Engineer: The residue that stands out is an isoleucine in a target loop, with the nanobody gathered around it. The target is a heavy metal transporter from the Terrabacteria group, possibly just one domain.

Target: MRKIARIENLDCAVCAAKLEKAISDIAGVNAASLNFISQRLSLDINDAEYASAVEKIHKVAKKLEPDCVIKGL

Starting nanobody: QVQLQESGGGLVQAGGSLRLSCAASGNIFRIEAMGWYRQAPGKERELVAGIISDGRTKYADSVKGRFTISRDNAKNTVYLQMNSLKPEDTAVYYCAVEAEPPGDPFLVYSYWGQGTQVTVSS

Predicted complex (target, then binder):
């Protein structure tokens, strides 16, 4: 399942790189790309693990960047 | 393979101006955004200015009113006009492009130039 999400309130490019890596390491996430200038998060998520992966994505984002908001998952 | 060719850096007196250019070429399907980052010694790389395919622009607070980003879509080129330069603007400036490659237009990758030195003397 391929999803395009948007990330708001992420103002640090180094932080964006860290967040991208953390999301790509989540079980069920086959690929992740976070583009800081365009605020785009592109995800390829295993269909069977989608709900669990989305939950973990939000948790990781909240842990690393408490103010950021991911929309469109 | 995507290549970024940066130009326009150099040494300039405080209060002066420089114009940076960066042309993107290679295996590009669509450019989503282009921009400029900078990194001074001992500091983290920061976004200076960005321009998104929908026309929105972003600027670091420290450069607002002095720097202007623009792009030429026909040439896949981004420009940074830097006016009223200050010694604190001294850094290596990196062109960045967010683009979809051919073959898999879903993932947008970030590409970086080699960097060009900008030095502002007092």
């Amino acid at each position: 399942m391929r999803k395009i999400a948007r990330i708001e309130n992420l103002d640090c490019a180094v932080c964006a790189a860290k967040l991208e890596k953390a999301i790509s390491d989540i079980a069920g996430v086959n690929a992740a790309s976070l583009n800081f200038i365009s605020q785009r998060l592109s995800l390829d998520i295993n269909d069977a693990e989608y709900a669990s992966a989305v939950e973990k994505i939000h948790k990781v984002a909240k842990k690393l960047e408490p103010d950021c908001v991911i929309k469109g998952l | 393979q995507v290549q970024l060719q940066e130009s326009g850096g150099g040494l300039v007196q405080a209060g002066g101006s420089l114009r940076l250019s960066c042309a993107a070429s290679g295996n590009i399907f669509r450019i989503e955004a282009m921009g400029w980052y900078r990194q001074a010694p001992g500091k983290e790389r920061e976004l200076v200015a960005g321009i998104i395919s929908d026309g929105r622009t972003k600027y670091a607070d420290s450069v607002k009113g002095r720097f202007t980003i623009s792009r030429d879509n026909a040439k896949n080129t981004v420009y940074l006009q830097m006016n009223s330069l200050k010694p604190e603007d001294t850094a290596v400036y990196y062109c960045a492009v967010e683009a979809e490659p051919p073959g898999d237009p879903f993932l947008v990758y970030s590409y970086w130039g080699q960097g060009t030195q900008v030095t502002v003397s007092s």

Analyst: That is the target's I37, numbering each chain sequentially rather than by an antibody scheme. All structures and outcomes here are computed, with each change judged by a model's prediction of the interface.

Engineer: What about K58L with E98Y? The binder's K58, in CDR2, hydrogen-bonds to the backbone of target I37. E98, in CDR3, rests against target N35 and I37 and hydrogen-bonds to the F36–S38 backbone and the S38 side chain.

Analyst: A large predicted loss, with no reliable pose. Leucine cannot supply lysine's hydrogen bond and tyrosine probably cannot mimic the carboxylate, but their effects are inseparable here.

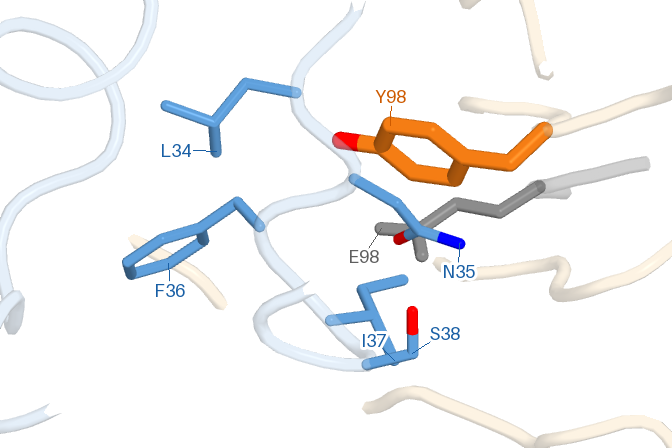
E98Y beside the target's L34–S38, with the old side chain gray, the new one orange and target residues blue. Throughout, dashed lines are the polar contacts of just the one model drawn; the discussion ignores those that don't recur across predictions.

Engineer: And G35W with I51V? These CDR1 and CDR2 residues only graze target I37.

Analyst: It ranks worse, and the model cannot place the binder confidently. Tryptophan may be too bulky where glycine sits.

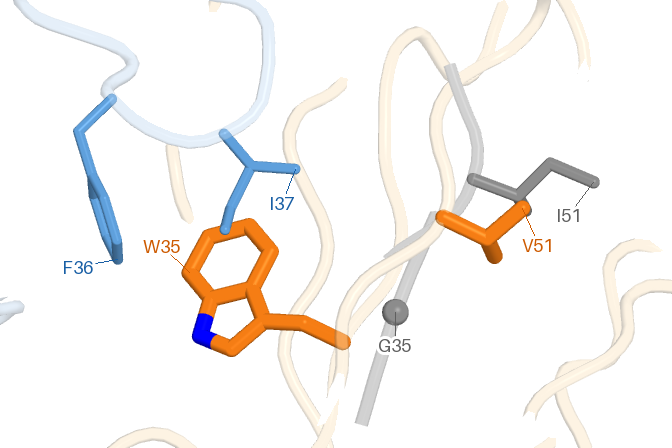
G35W and I51V near the target's F36 and I37.

Engineer: Take E98L, D104S and F106N, all in CDR3. E98 holds the target loop, D104 forms a salt bridge with target R2, and F106 lies against R2, K3, I4, S42 and L43.

Analyst: A far poorer predicted binder, without a dependable pose. Removing hydrogen bonds, a charge pair and an aromatic surface together plausibly costs too much.

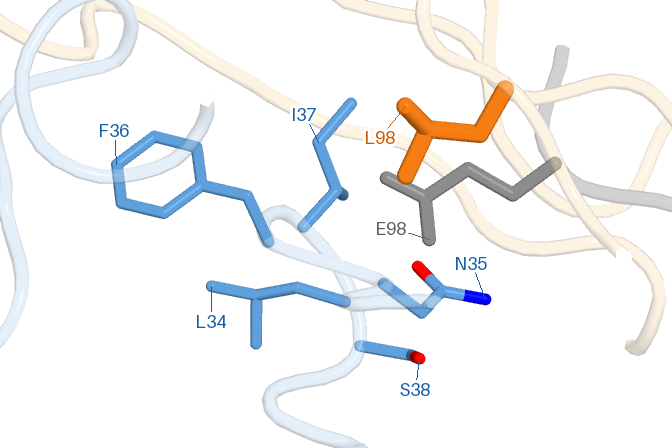
E98L beside the target's L34–S38.

Engineer: How about A33M, R56T and D104E? The binder's A33 touches target I37, R56 sits near the like-charged target R6, and D104 pairs with R2.

Analyst: This is expected to hurt badly, and no clear pose emerges. Methionine might crowd I37, though it isn't tested alone.

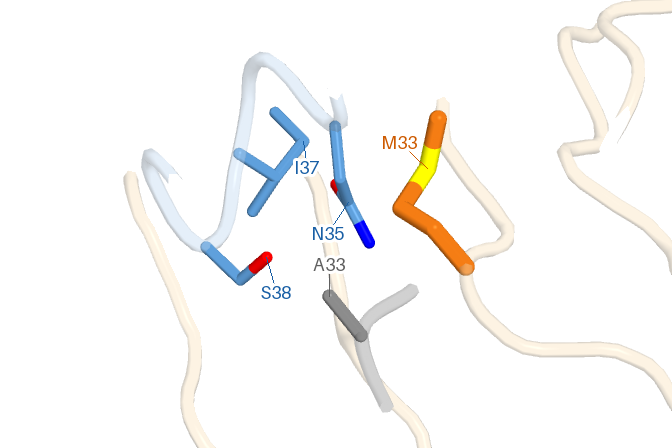
A33M with the target's N35, I37 and S38.

Engineer: Suppose the chemistry stays similar: E98D, F106W and Y109W. E98 binds the target loop, F106 covers the strands, and Y109 brushes target S33 and N35.

Analyst: The variant ranks far worse, its placement uncertain. Similar chemistry may not make up for altered reach and bulk.

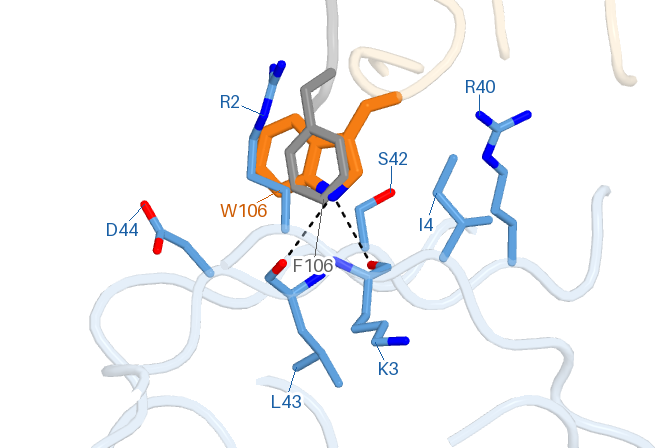
F106W among the target's R2–I4, R40 and S42–D44.

Engineer: R56K alone? The binder's arginine is close to target R6.

Analyst: The prediction is essentially unchanged, so the start remains the running best. Lysine makes no lasting target contact, suggesting the arginine contributes little here.

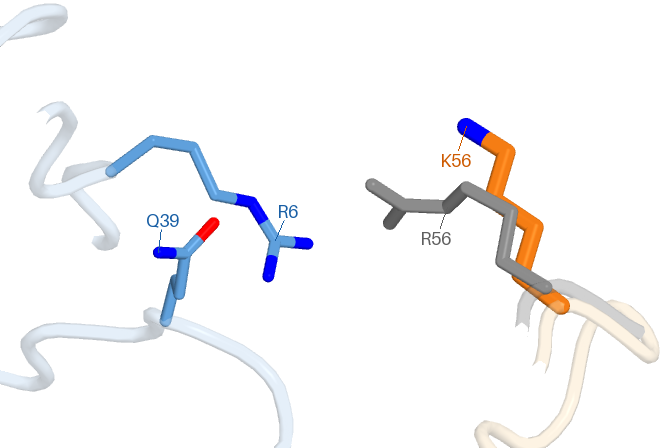
R56K near the target's R6 and Q39.

Engineer: And L107I, where the CDR3 leucine leans on target S42?

Analyst: It ranks about level and isn't kept. Isoleucine touches S42 too, so the isomers seem to do the same job.

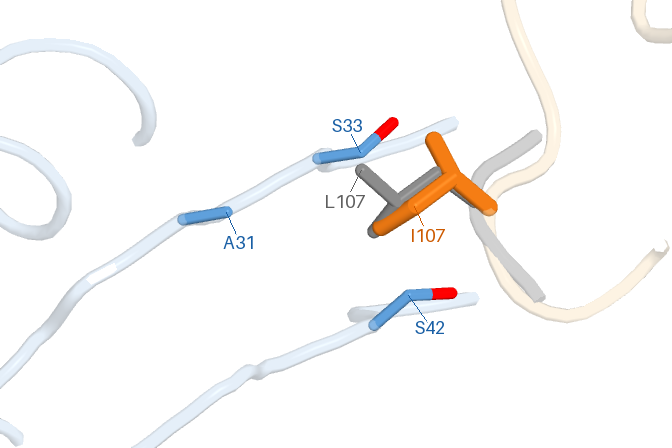
L107I with the target's A31, S33 and S42.

Engineer: What of R56A, K58G and F106L? R56 neighbors target R6, K58 bonds to the I37 backbone, and F106 spans the strands while its backbone bonds to R40.

Analyst: Less likely to bind, by the model. A56 and G58 make no stable contact, and L106 keeps only target I4. The binder's E100 loses its salt bridge to target R40, and V108 its packing there. Smaller side chains probably leave too little interface.

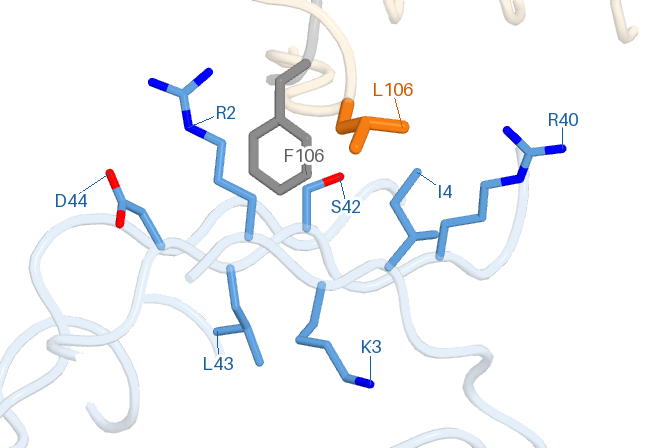
F106L among the target's R2–I4, R40 and S42–D44.

Engineer: Consider E100S, G103S and V108I in CDR3. E100 pairs with target R40, and G103 has no regular partner. V108 touches N35 and R40, with backbone hydrogen bonds to S33 and N35.

Analyst: Neither a predicted gain nor a loss, so it isn't adopted. I108 keeps valine's contacts, and neither serine engages. The binder's E32 now packs against R40, while F106 loses R40, S42 and L43. The E100 salt bridge appears dispensable.

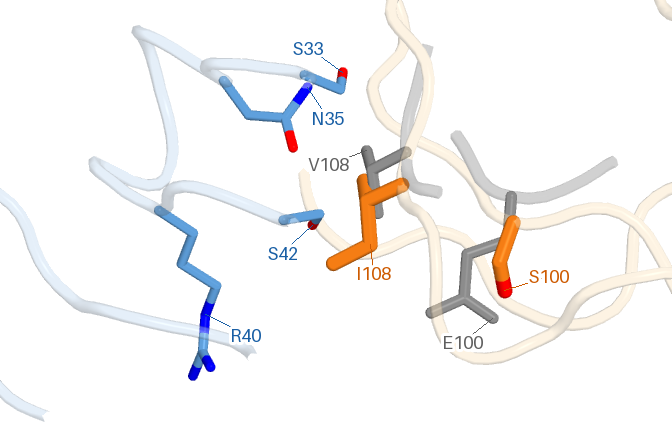
V108I and E100S with the target's S33, N35, R40 and S42.

Engineer: G50T? This CDR2 glycine scarcely reaches target I37.

Analyst: It is expected to hurt. Threonine packs against I37, but the binder's L47 loses I37, I52 loses target S38, and Y37 loses target A13. The added bulk may displace the loop.

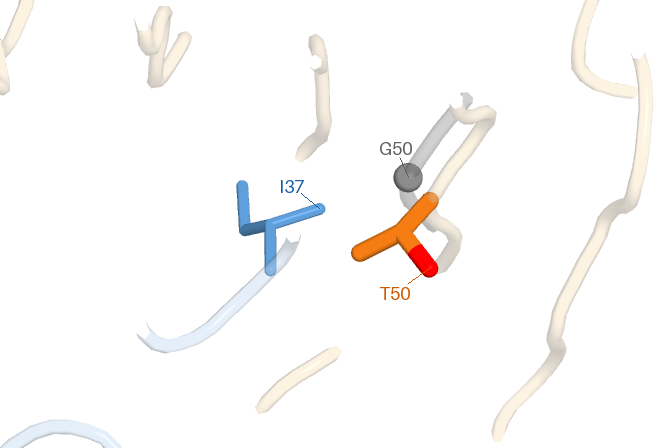
G50T beside the target's I37.

Engineer: What about I51Y, K58R and G103E? I51 grazes target I37, K58 bonds to that residue's backbone, and G103 holds nothing.

Analyst: A predicted gain, making this the running best. R58 bonds to the backbones of both F36 and I37, while Y51 stays marginal and E103 unengaged. The binder's A33 gains target S38, though Y37 loses A13 and S110 its bond to N35. Arginine's broader hydrogen-bonding group is a plausible cause, but it isn't isolated.

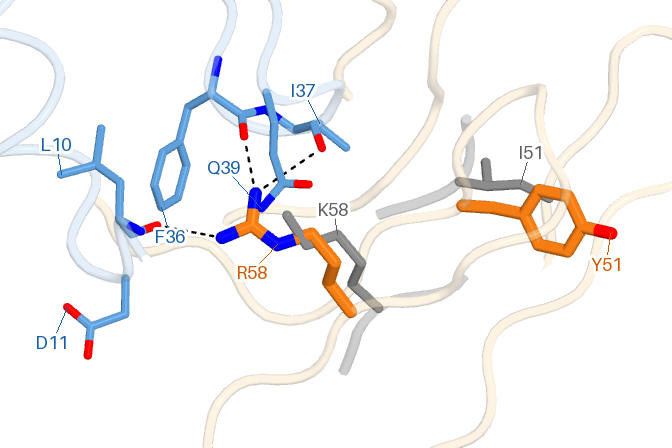
K58R and I51Y with the target's L10, D11, F36, I37 and Q39.

Engineer: On that design, E32M, R56Y and S110T? The binder's E32 forms a salt bridge with target R40, R56 now hydrogen-bonds to Q39, and S110 skims N35.

Analyst: A poorer predicted binder. M32 hardly meets R40, Y56 has no firm contact, and the binder's A33 loses S38. T110 bonds to N35 and Y37 regains A13, but these seemingly don't offset the lost polar pairings.

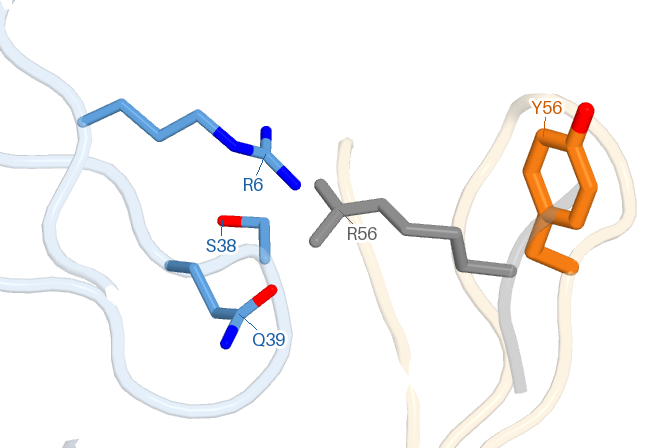
R56Y near the target's R6, S38 and Q39.

Engineer: And E100L with L107F? E100 pairs with target R40, while L107 has no consistent contact in the running best.

Analyst: More likely to bind, by the model, so both carry forward. F107 lies across target A31, S33 and S42, and L100 only brushes R40. The ring probably covers those small strand residues well, though either change could contribute.

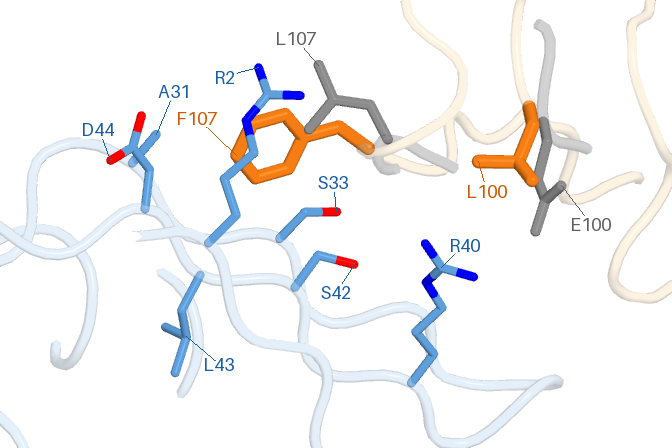
L107F and E100L with target residues including A31, S33, R40 and S42.

Engineer: M34P with L100K? The binder's M34 lightly touches target I37, and L100 lightly touches R40.

Analyst: A steep predicted loss, with no trustworthy pose. Proline could distort the binder's backbone, or lysine could repel R40.

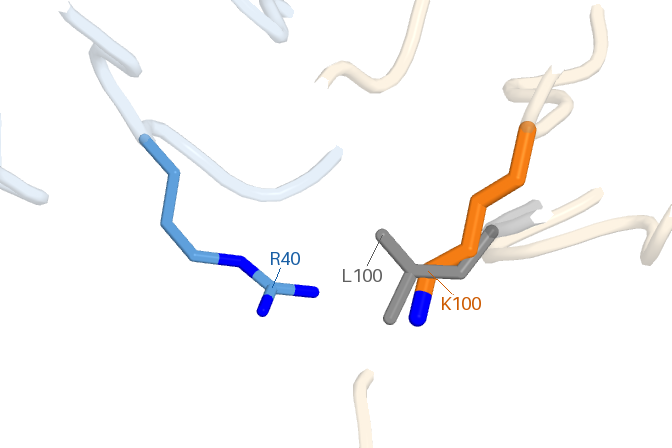
L100K near the target's R40.

Engineer: L100I by itself, at that same glancing contact with target R40?

Analyst: It ranks worse. Isoleucine also just grazes R40. The binder's E44 picks up target V14, but E32 loses its salt bridge to R40. Branching near the backbone may shift CDR3 and disturb that pair.

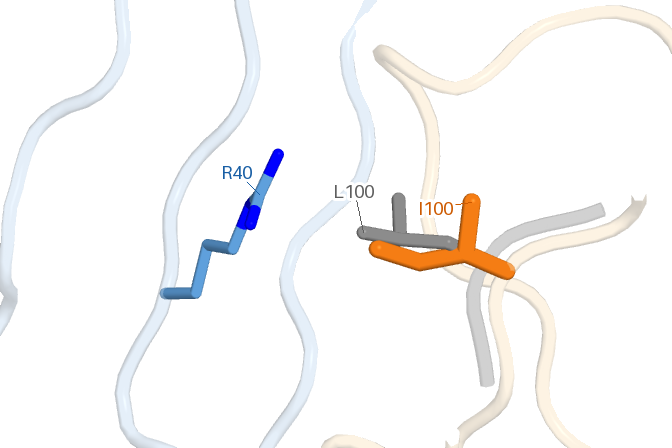
L100I near the target's R40.

Engineer: What about E98D alone? The glutamate touches target N35 and I37 and bonds to the F36–S38 backbone and the S38 side chain.

Analyst: It is expected to hurt severely. Aspartate keeps N35 and the S38 side-chain bond but loses I37 and the backbone bonds, although the binder's S110 regains N35. With the charge unchanged, the shorter reach is the likely problem.

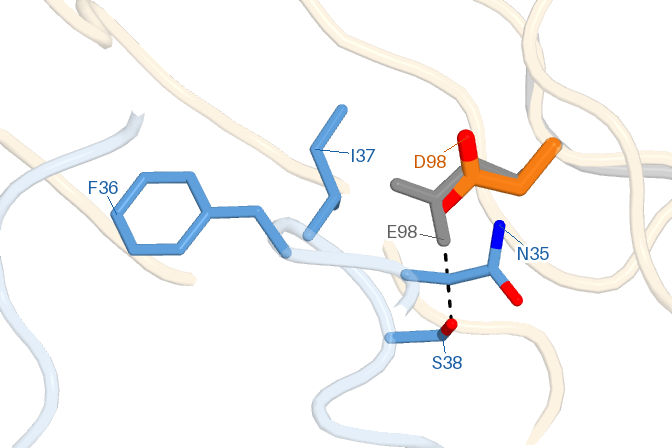
E98D beside the target's N35–S38.

Engineer: And V108P? The valine rests on target N35 and R40, with backbone bonds to S33 and N35.

Analyst: A better predicted binder, and it is kept. Proline retains the packing and the N35 bond but, having no backbone NH, gives up S33. The contacts don't explain the gain, though the ring may stiffen CDR3 in a suitable shape.

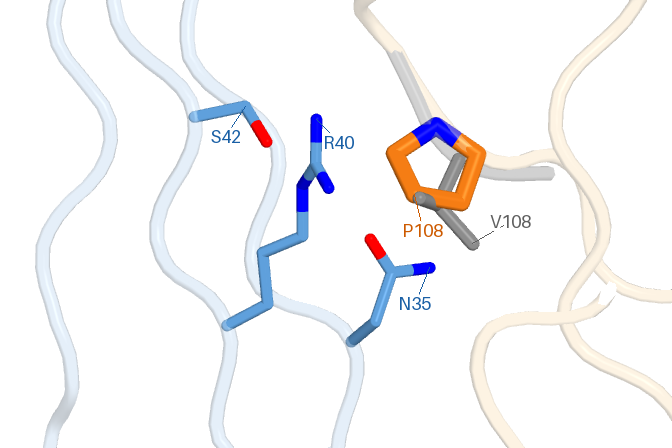
V108P with the target's N35, R40 and S42.

Engineer: Which design comes out best overall?

Analyst: That one, carrying I51Y, K58R, E100L, G103E, L107F and V108P. It ranks far better than the start and has a confidently predicted interface.

Final nanobody: QVQLQESGGGLVQAGGSLRLSCAASGNIFRIEAMGWYRQAPGKERELVAGYISDGRTRYADSVKGRFTISRDNAKNTVYLQMNSLKPEDTAVYYCAVEALPPEDPFFPYSYWGQGTQVTVSS

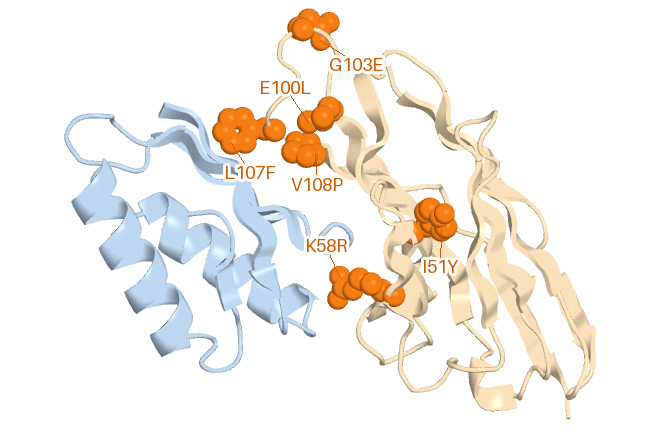
The whole final complex, target pale blue and binder pale orange, with side chains that differ from the start as orange spheres.

Engineer: So what does this target want from a binder?

Analyst: The predictions favor holding the target's F36–S38 loop by both its backbone and its side chains. Binder E98 and R58 supply the hydrogen bonds, with the clearest evidence for a full-length glutamate at 98. The binder's A33, Y37, L47 and I52 form a hydrophobic cradle around target I37.

On the target's strands, they favor aromatic rings at binder 106 and 107, proline at 108, and acidic E32 and D104 facing target R40 and R2. Much of that support comes from combined changes. Binder 100 needs no salt bridge, but leucine ranks above isoleucine.

The predictions argue against shortening E98, enlarging G50 and, less certainly, adding bulk at binder 33 or 35, shrinking F106, or placing proline at 34 or a positive charge at 100.